How a small binder meets a nucleotidyltransferase domain, one mutant at a time

The target is a polymerase beta nucleotidyltransferase domain-containing protein, possibly shown here as just one domain of it. Enzymes of this family transfer nucleotides onto other molecules. The binder is a minibinder of 93 residues.

Target sequence: MIERLRPQCVLLFGSFARGDVHEGSDVDVLVVADFMVPFLDRIRLLLDLNDGIGLPLEPVGYTPEEFRHMRETGNRFVQEVLETGQVLYGDI

Starting binder sequence: SMAKRIVEKLRGYVEELNEVDVNSVSLMLFYVEDGEYTPIPLTDVEEITKLVDEDPNIKFVLVVRDKKKNELYFVYLTQEMKQDIIDIVKEEQ

Here is the predicted structure of the unmutated complex.
């Protein structure tokens, strides 16, 4: 995924970020990258990039501009990810 | 729990509309403000009522992943679906 998408950052959130991992838990990730497709199409794109890896991924993707705006306006989801999440790759 | 009832209701919509095996789907719920999609954790789905109270026309999209077919479906919540969820929240209070 990283080599093909070249994300600005990848953040882990949800149960894995909190250490509440259980059998069957999905891996919640937030990907910031220069997506060239609308938001809903990014989910398919990210899942397709994961096919060879086989992680139980539940991804969401934002462009750097979208992520910056959500941070600046105090979006509750983004704030929670920043507070409780973990940077897996790159820089916020 | 209230969240479990709401999630079960959402799964019912998915089954009726998309002819999928509900045992093999994962759900992601988002609300949309000014073109921005914000996830709603399935443990917090009762927050739908607060969002609707602030903006009755707020849009929600349920992203359904059929893990068997590796396919995605999008279910946009109707006013009736929003009301069904609100009714569940009222019943549990």
């Amino acid at each position: 995924m990283i080599e093909r998408l070249r994300p600005q950052c990848v953040l882990l959130f949800g149960s894995f970020a909190r250490g509440d991992v259980h059998e069957g838990s999905d891996v919640d990730v937030l990907v910031v990258a220069d997506f060239m497709v609308p938001f809903l199409d990014r989910i398919r794109l990210l899942l397709d990039l994961n096919d060879g890896i086989g992680l139980p991924l539940e991804p969401v993707g934002y462009t750097p501009e979208e992520f910056r705006h959500m941070r600046e306006t105090g979006n509750r989801f983004v704030q929670e990810v920043l507070e409780t999440g973990q940077v897996l790759y790159g820089d916020i | 729990s209230m969240a479990k009832r709401i999630v079960e209701k959402l799964r019912g919509y998915v089954e009726e509309l998309n002819e999928v095996d509900v045992n093999s789907v994962s759900l992601m719920l988002f609300y949309v403000e000014d073109g921005e999609y914000t996830p709603i954790p399935l443990t917090d789905v009762e927050e739908i009522t607060k969002l609707v109270d602030e903006d009755p026309n707020i849009k929600f999209v349920l992203v359904v992943r059929d893990k068997k077919k590796n396919e995605l479906y999008f279910v946009y919540l109707t006013q009736e679906m929003k009301q069904d969820i609100i009714d569940i929240v009222k019943e549990e209070q």

The site on the target is mostly greasy with a polar rim. Helix residues F39, L40, I43 and L47 form its core, with R44 among them. The strand residues L57, E58, P59, V60 and Y62 lie alongside, and E66, H69, M70, N75 and F77 make up another edge. D26 sits in a loop.

The binder covers this surface with four strands. M28 and F30 on strand 1 reach I43, and F30 also meets F39 and V60. On strand 2, E36 hydrogen-bonds to H69, Y37 covers F39 and L40, T38 hydrogen-bonds to N75, and P39 rests on F77. V61, V63 and R65 on strand 3 and N70, L72 and F74 on strand 4 line the target's helix, while K67 forms a salt bridge with D26. Every structure and every ranking here is computed by a model that scores the interface, and no experiment has tested any of them.

The starting design is the first template. What happens if three neighbors on strand 2 change together, E36N, Y37F and T38V? Predicted affinity decreases, so the template stays as it is. E36 hydrogen-bonds to the target's H69 and touches M70, but N36 makes only slight contact with E66 and H69. F37 keeps F39 and the backbone hydrogen bond to Y62 but loses L40. V38 gives up the hydrogen bond to N75 for contact with M70 and F77. Asparagine's shorter side chain may explain its weaker reach, though the three edits can't be separated.

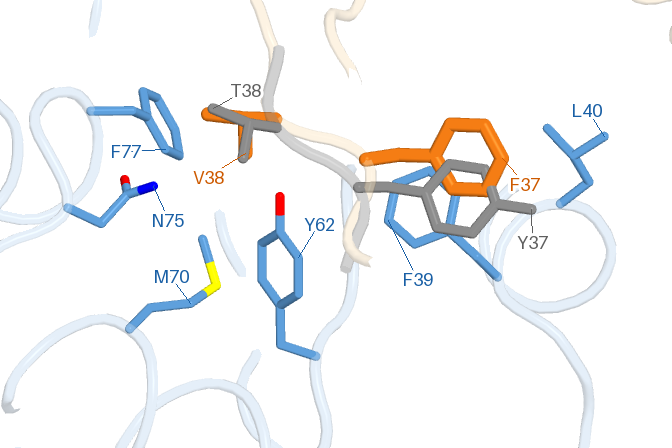
Y37F and T38V near target residues F39, L40, Y62, M70, N75 and F77, with the old side chains gray, the new ones orange and the target blue. In every panel, a dashed line is a polar contact in that particular model; the description keeps to bonds found in a majority of the models.

Now take S26P on strand 1 with E71L and F74E on strand 4. How does this mutant fare? It ranks lower, and the template is kept. S26 touches D26 and E58 only lightly, and P26 loses even that. Residue 71 grazes R44 before and after. E74 still lies against L40, where F74 was, but the binder shifts on the target, and M28 and V63 both lose I43. A likely reason is that a charged glutamate suits greasy L40 poorly, although the other edits may contribute.

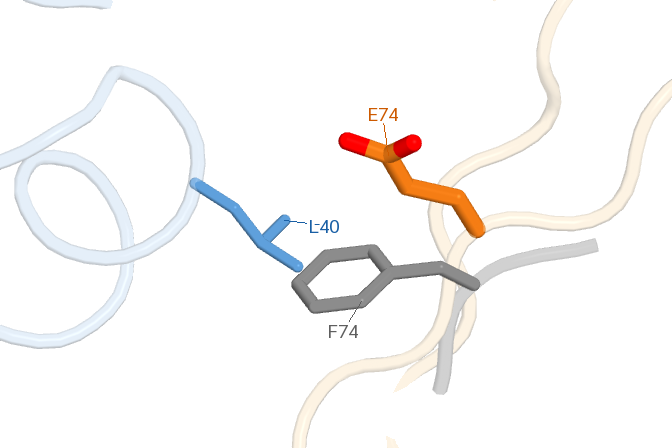
F74E beside L40 of the target.

Strand 2 again: what if the template takes E36I, Y37D and T38V? This mutant is favored by the calculation, and all three edits carry forward into a new template. Where E36 met H69 and M70, I36 now lies against Y62, E66, H69 and M70. D37 keeps F39 and the backbone hydrogen bond to Y62 but loses L40. V38 swaps its bond to N75 for contact with F77, while E33 picks up N75 and D34 hydrogen-bonds to H69. Isoleucine's greasy side chain plausibly suits M70 and Y62, but the gain belongs to the trio until something isolates one member.

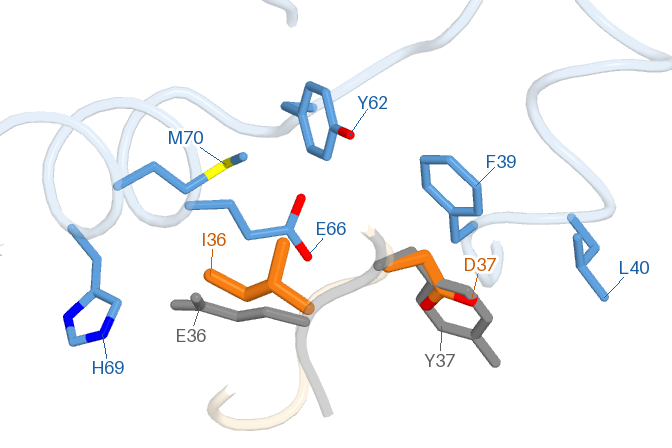
E36I and Y37D near F39, L40, Y62, E66, H69 and M70 of the target.

Can position 36 take a ring? Try I36Y together with V38T, leaving D37 in place. Predicted affinity decreases by a large margin, and the template holds. I36 has four target neighbors, whereas Y36 only skims H69. T38 leaves F77 for Y62, and E33 loses its hydrogen bond to N75. The whole binder also moves, which perhaps reflects the difficulty of fitting a bulkier side chain here, but either edit could be involved.

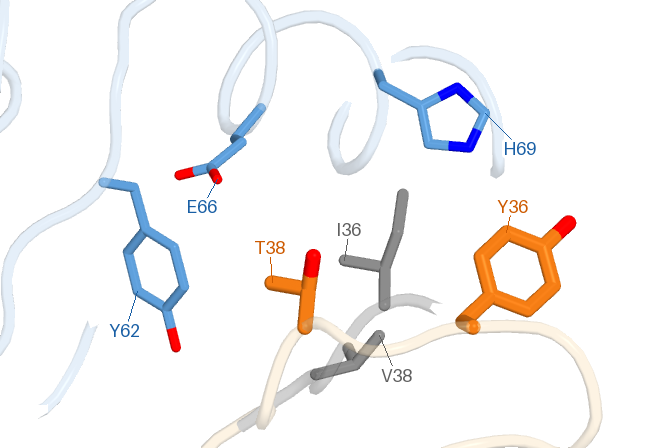
I36Y and V38T near Y62, E66 and H69 of the target, with the old binder laid onto the new pose.

What about a bigger greasy residue on strand 4, L72F, paired with E47P in helix 3? The mutant ranks far lower, so neither edit is kept. F72 holds all of L72's partners, I43, R44 and L47, and adds L40, so its own contacts don't account for the drop. P47 loses the salt bridge that E47 makes with the target's R76. Proline also tends to disrupt helices, which may matter here, but the pair is not tested apart.

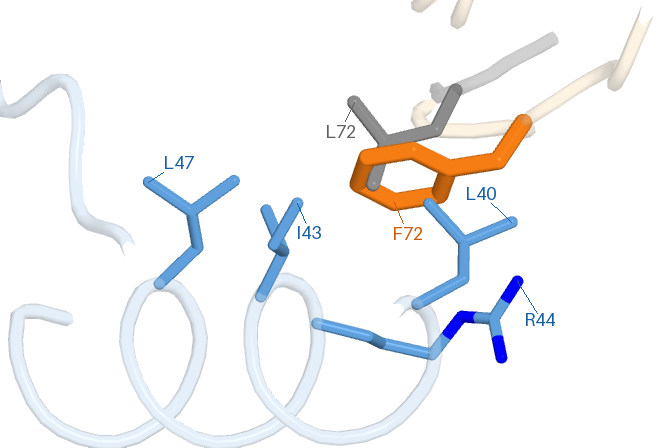
L72F against L40, I43, R44 and L47 of the target.

Suppose leucine replaces two edge residues, E33L on strand 1 and P39L on strand 2. Does the extra grease help? The calculation strongly disfavors it, and the template is unchanged. E33 hydrogen-bonds to N75, while L33 merely brushes it. P39 rests on F77, but L39 turns to F39 and forms a backbone hydrogen bond to Y62. D34 loses H69 as well. Leucine cannot replace glutamate's hydrogen bond, which may be part of the cost, though the effect of P39L is mixed in.

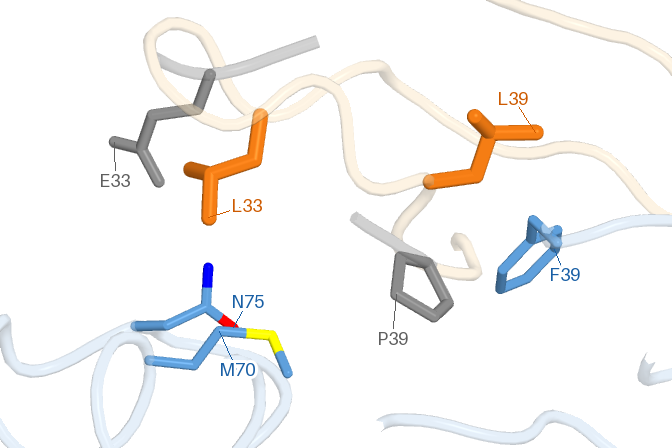
P39L and E33L near F39, M70 and N75 of the target, with the old binder laid onto the new pose.

M28 on strand 1 sits near an acidic residue, so how does M28R do when I36G comes with it? It ranks lower, and the template stays. M28 touches I43 and E58. R28 gives up I43 but gains a salt bridge with E58 and a hydrogen bond to the backbone of P59. G36, by contrast, has no lasting contact where I36 had four partners, and the binder shifts. Glycine has no side chain to fill that space, a plausible cost that the new salt bridge does not make up for.

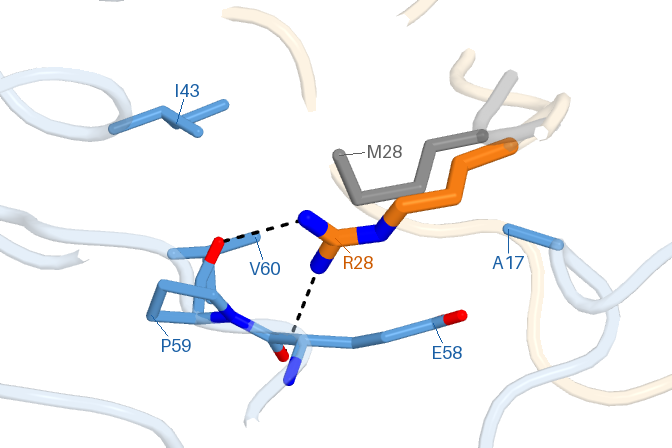
M28R near A17, I43, E58, P59 and V60 of the target.

How much does one methylene matter? This mutant has E33D on strand 1, L72M on strand 4 and S1I in the loop at the start of the chain. Its predicted affinity falls far below the template's, and nothing is carried forward. Residue 1 doesn't meet the target in either version. D33 only grazes N75, which E33 hydrogen-bonds, perhaps because aspartate is shorter. M72 keeps I43 and R44 and gains a backbone hydrogen bond to R44, but it loses L47. V61 also drops L40. The blame can't be divided among the edits.

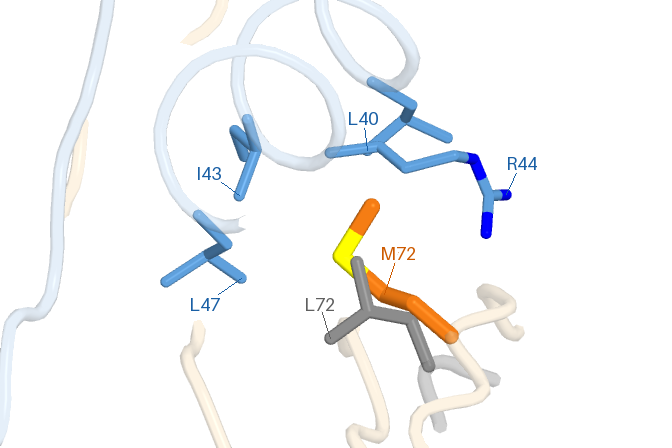
L72M near L40, I43, R44 and L47 of the target.

Would tyrosine at 36 do better with another tyrosine beside it? Here the edits are I36Y and D37Y, with V38 untouched. The calculation puts this mutant level with the template, which is kept. Y36 retains E66, H69 and M70 but not Y62. Y37 keeps F39 and its backbone hydrogen bond to Y62, and adds L40. D34 loses its bond to H69. Tyrosine at 36 is therefore not ruled out by itself, and its neighbors seem to matter. One possible reason for the balance is that an aromatic ring at 37 suits F39 and L40.

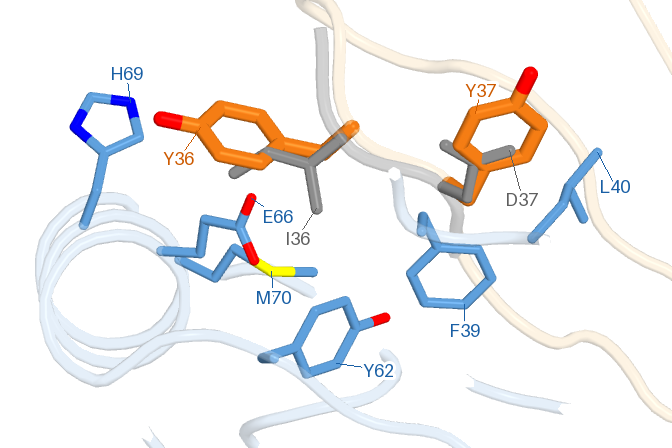
I36Y and D37Y near F39, L40, Y62, E66, H69 and M70 of the target.

What if P39 on strand 2 becomes charged, P39D, while E47 in helix 3 becomes neutral, E47N? Predicted affinity drops steeply, and the template survives. P39 normally rests on F77, and E47 pairs with R76. For the mutant, the model settles on no trustworthy arrangement, so new contacts can't be read. A charge facing an aromatic residue is one possible problem and a lost salt bridge another, but the prediction doesn't say which counts.

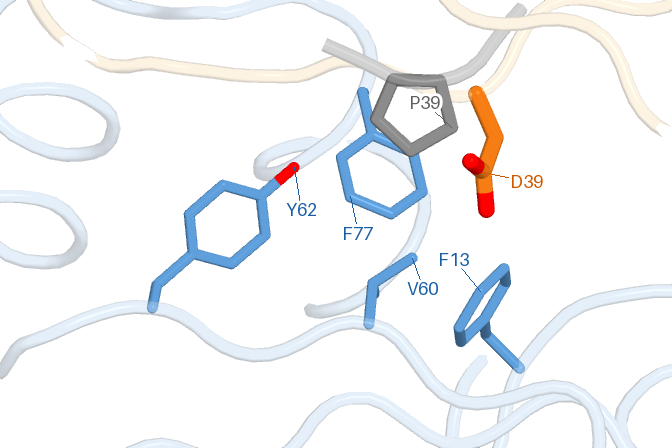
P39D laid onto the earlier design's pose, near F13, V60, Y62 and F77 of the target.

E33 comes up again: is valine any better, as E33V with E71Q on strand 4? It is disfavored by the calculation, and the template remains. V33 loses the hydrogen bond to N75 and finds no lasting replacement, as expected of a side chain that can't hydrogen-bond. Residue 71 brushes R44 either way. The binder shifts: Y31 takes over N75 and G35 bonds to H69 through its backbone, but M28 and F30 both lose I43.

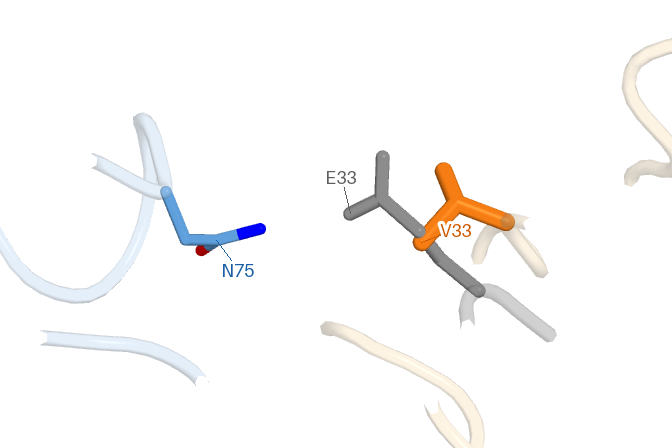
E33V near N75 of the target.

Next, a small polar residue goes into the greasy middle of strand 1, F30S, along with a charge reversal in the loop, K67E. Where does this mutant land? It ranks lower, and both edits are dropped. F30 covers F39, I43 and V60, while S30 holds none of them. K67 has a salt bridge with D26, and E67 has no steady partner. M28 moves over to F39 and V60 but gives up I43 and E58. Serine is too small and polar to replace the ring, and two acids should repel, so either edit could plausibly hurt.

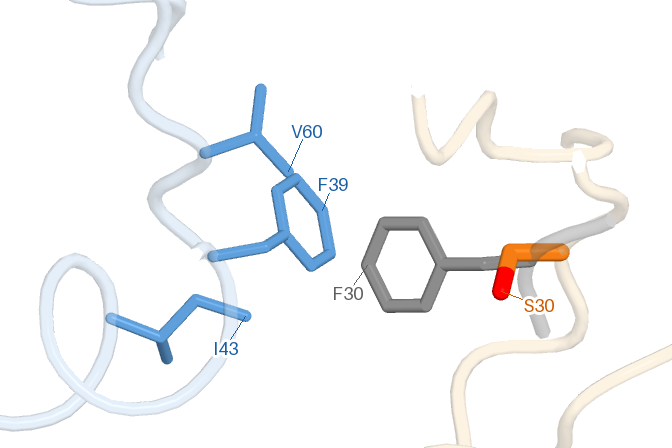
F30S near F39, I43 and V60 of the target.

If grease is what position 30 needs, is isoleucine enough? The mutant carries F30I and, in helix 3, E47L. Predicted affinity decreases again, and the template is retained. I30 keeps F39 but loses I43 and V60, perhaps because it is smaller than phenylalanine. L47 still touches R76, without the salt bridge. The binder shifts, and a new salt bridge between R65 and E58 doesn't rescue the ranking. The share due to each edit stays unknown.

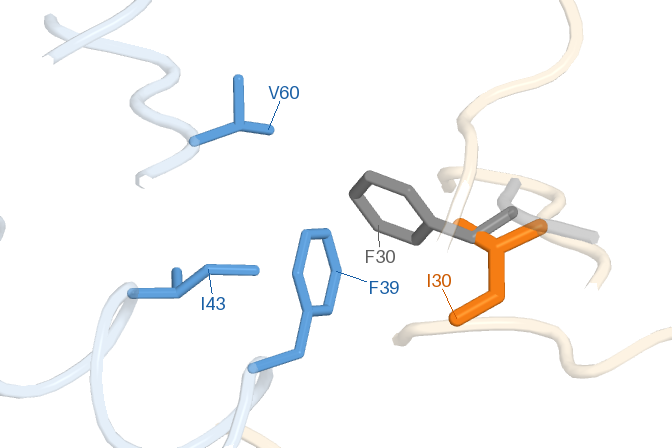
F30I near F39, I43 and V60 of the target.

Now two gentle swaps: R65K on strand 3 and Y76F on strand 4. Do they matter? Hardly, since the mutant ranks about even with the template, which is kept. K65 preserves the side-chain hydrogen bond to the backbone of L57 but loses contact with L47. F76 stays against L40 just as Y76 does. Lysine keeps the positive charge and phenylalanine keeps the ring, which probably explains why so little changes.

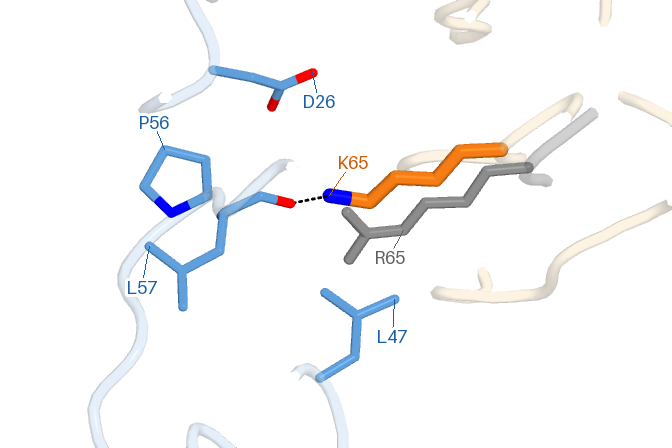
R65K near D26, L47, P56 and L57 of the target.

The template still carries D37 and V38. What if they change to D37Y and V38T while I36 stays? This mutant ranks higher, and both edits carry forward into a new template, which differs from the starting design only at position 36. Y37 keeps F39 and the backbone hydrogen bond to Y62, and regains L40. T38 hydrogen-bonds to N75 while holding F77. In exchange, E33 loses N75, D34 loses H69 and I36 loses Y62. An aromatic ring plausibly suits F39 and L40 better than an acid does, though threonine may share the credit.

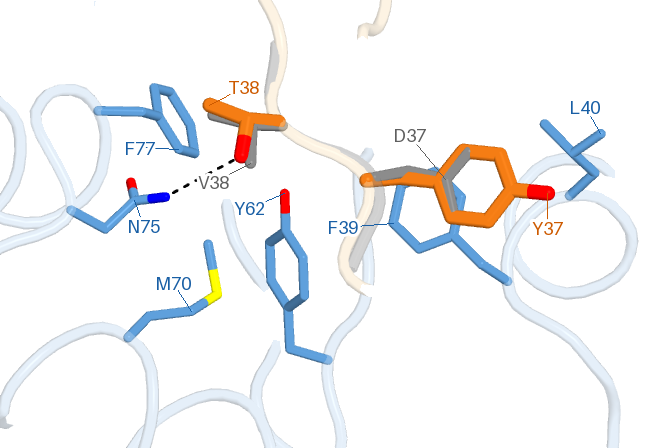
D37Y and V38T near F39, L40, Y62, M70, N75 and F77 of the target.

Can histidine stand in for an aromatic residue on strand 4? Try Y76H, with E71Q nearby. The mutant falls far down the ranking, and the template stands. Y76 rests on L40, but H76 has no lasting contact with the target. Residue 71 only grazes R44, whether glutamate or glutamine. Histidine is more polar than tyrosine or phenylalanine, which may be why it doesn't settle on leucine, though E71Q is not excluded.

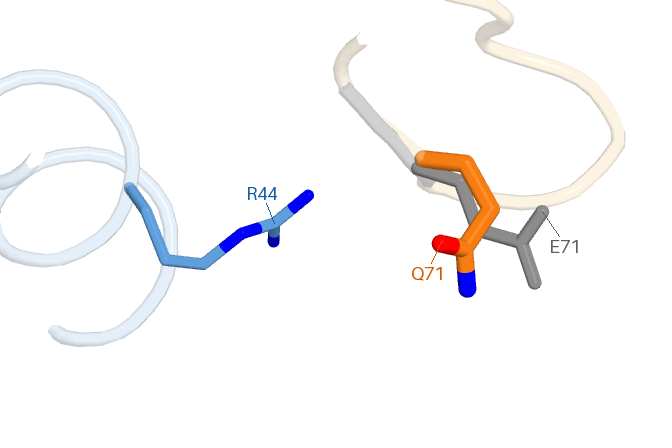
E71Q near R44 of the target.

What if the polar contacts are enlarged, with T38H on strand 2 and N70Y on strand 4? Predicted affinity decreases, so the template keeps T38 and N70. H38 still hydrogen-bonds to N75 but trades F77 for M70. Y70 keeps the backbone hydrogen bond to R44, packs against L47, and hydrogen-bonds to the side chain of D48 and to the backbone of L47 and D48. The mutant has more contacts yet a lower rank, and the contacts do not explain why.

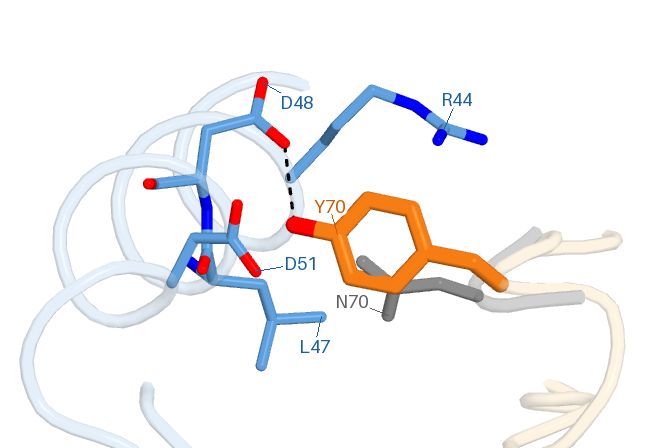
N70Y near R44, L47, D48 and D51 of the target.

S26 on strand 1 lies near E58. Does S26N, combined with E71L, make use of that? The result is level with the template, and neither edit is adopted. N26 gains a hydrogen bond to E58, which S26 only touches. L71 grazes R44 much as E71 does. The new bond is at the rim of the interface, so it may simply add little. E71L, which also appears in the weaker mutant with S26P and F74E, looks tolerable here.

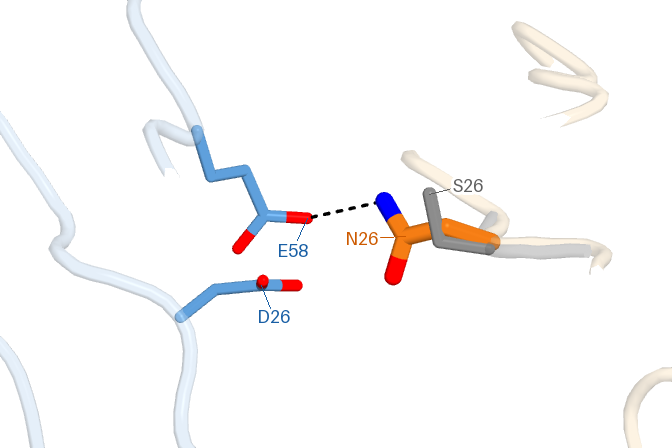
S26N near D26 and E58 of the target.

How about both residues that face L40 from the middle strands, V61M on strand 3 and F74H on strand 4? Predicted affinity is essentially unchanged, and the template is kept. M61 leaves L40 and only skims F39, while H74 remains on L40. Y37 loses L40, but D34 regains H69, and I36 reaches Y62 and H69. These gains and losses may offset each other. Uncharged histidine is probably easier to accept beside leucine than glutamate.

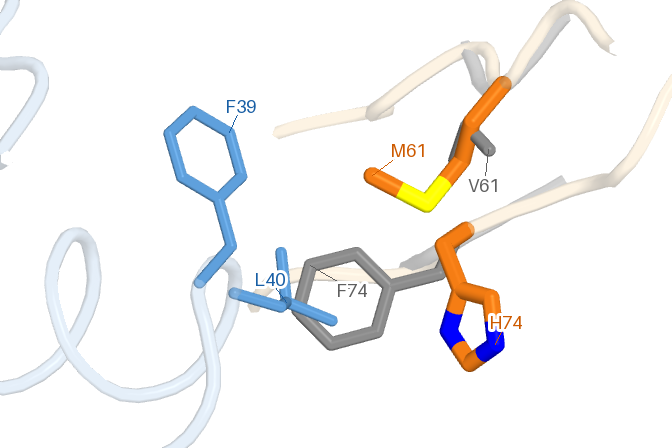
F74H and V61M near F39 and L40 of the target.

The best design overall is therefore the template with I36, Y37 and T38. The calculation ranks it far above the starting design.

Best binder sequence: SMAKRIVEKLRGYVEELNEVDVNSVSLMLFYVEDGIYTPIPLTDVEEITKLVDEDPNIKFVLVVRDKKKNELYFVYLTQEMKQDIIDIVKEEQ

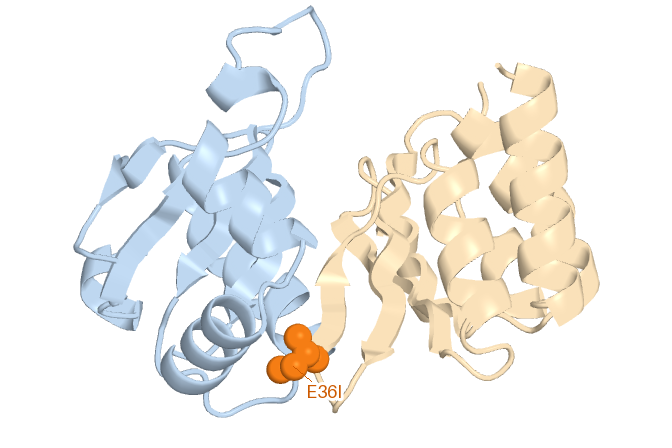
The whole final complex, with the target pale blue, the binder pale orange and the side chain that differs from the start shown as orange spheres.

It differs from the starting design by E36I alone, so this comparison assigns the whole predicted gain to that edit. In the final model I36 rests on E66 and M70 of the target.

What do the predictions favor in a binder for this target? Above all, they favor a greasy side chain at 36. Asparagine and glycine there appear only in weaker mutants, and tyrosine depends on its neighbors. Position 37 is best served by tyrosine over F39 and L40, and threonine at 38 keeps the bond to N75, although those two edits rise together.

The helix made of F39, L40, I43 and L47 wants greasy cover. F30 should stay large and aromatic, since both serine and isoleucine accompany losses. L72 is best left alone, since phenylalanine and methionine both come with large drops. Position 74 accepts phenylalanine or histidine, but glutamate appears in a weaker mutant. Position 76 accepts tyrosine or phenylalanine, while histidine comes with a large drop.

At the rim, a positive charge at 65 and at 67 is the safer choice, and P39 and E47 are best kept. Replacements at E33 also rank lower each time, even though E33 no longer bonds to N75 in the final model. Most of these edits came with partners, so they are cautions more than rules. The broadest one is to avoid acids against the greasy core, and not to assume that more contacts mean a better predicted binder.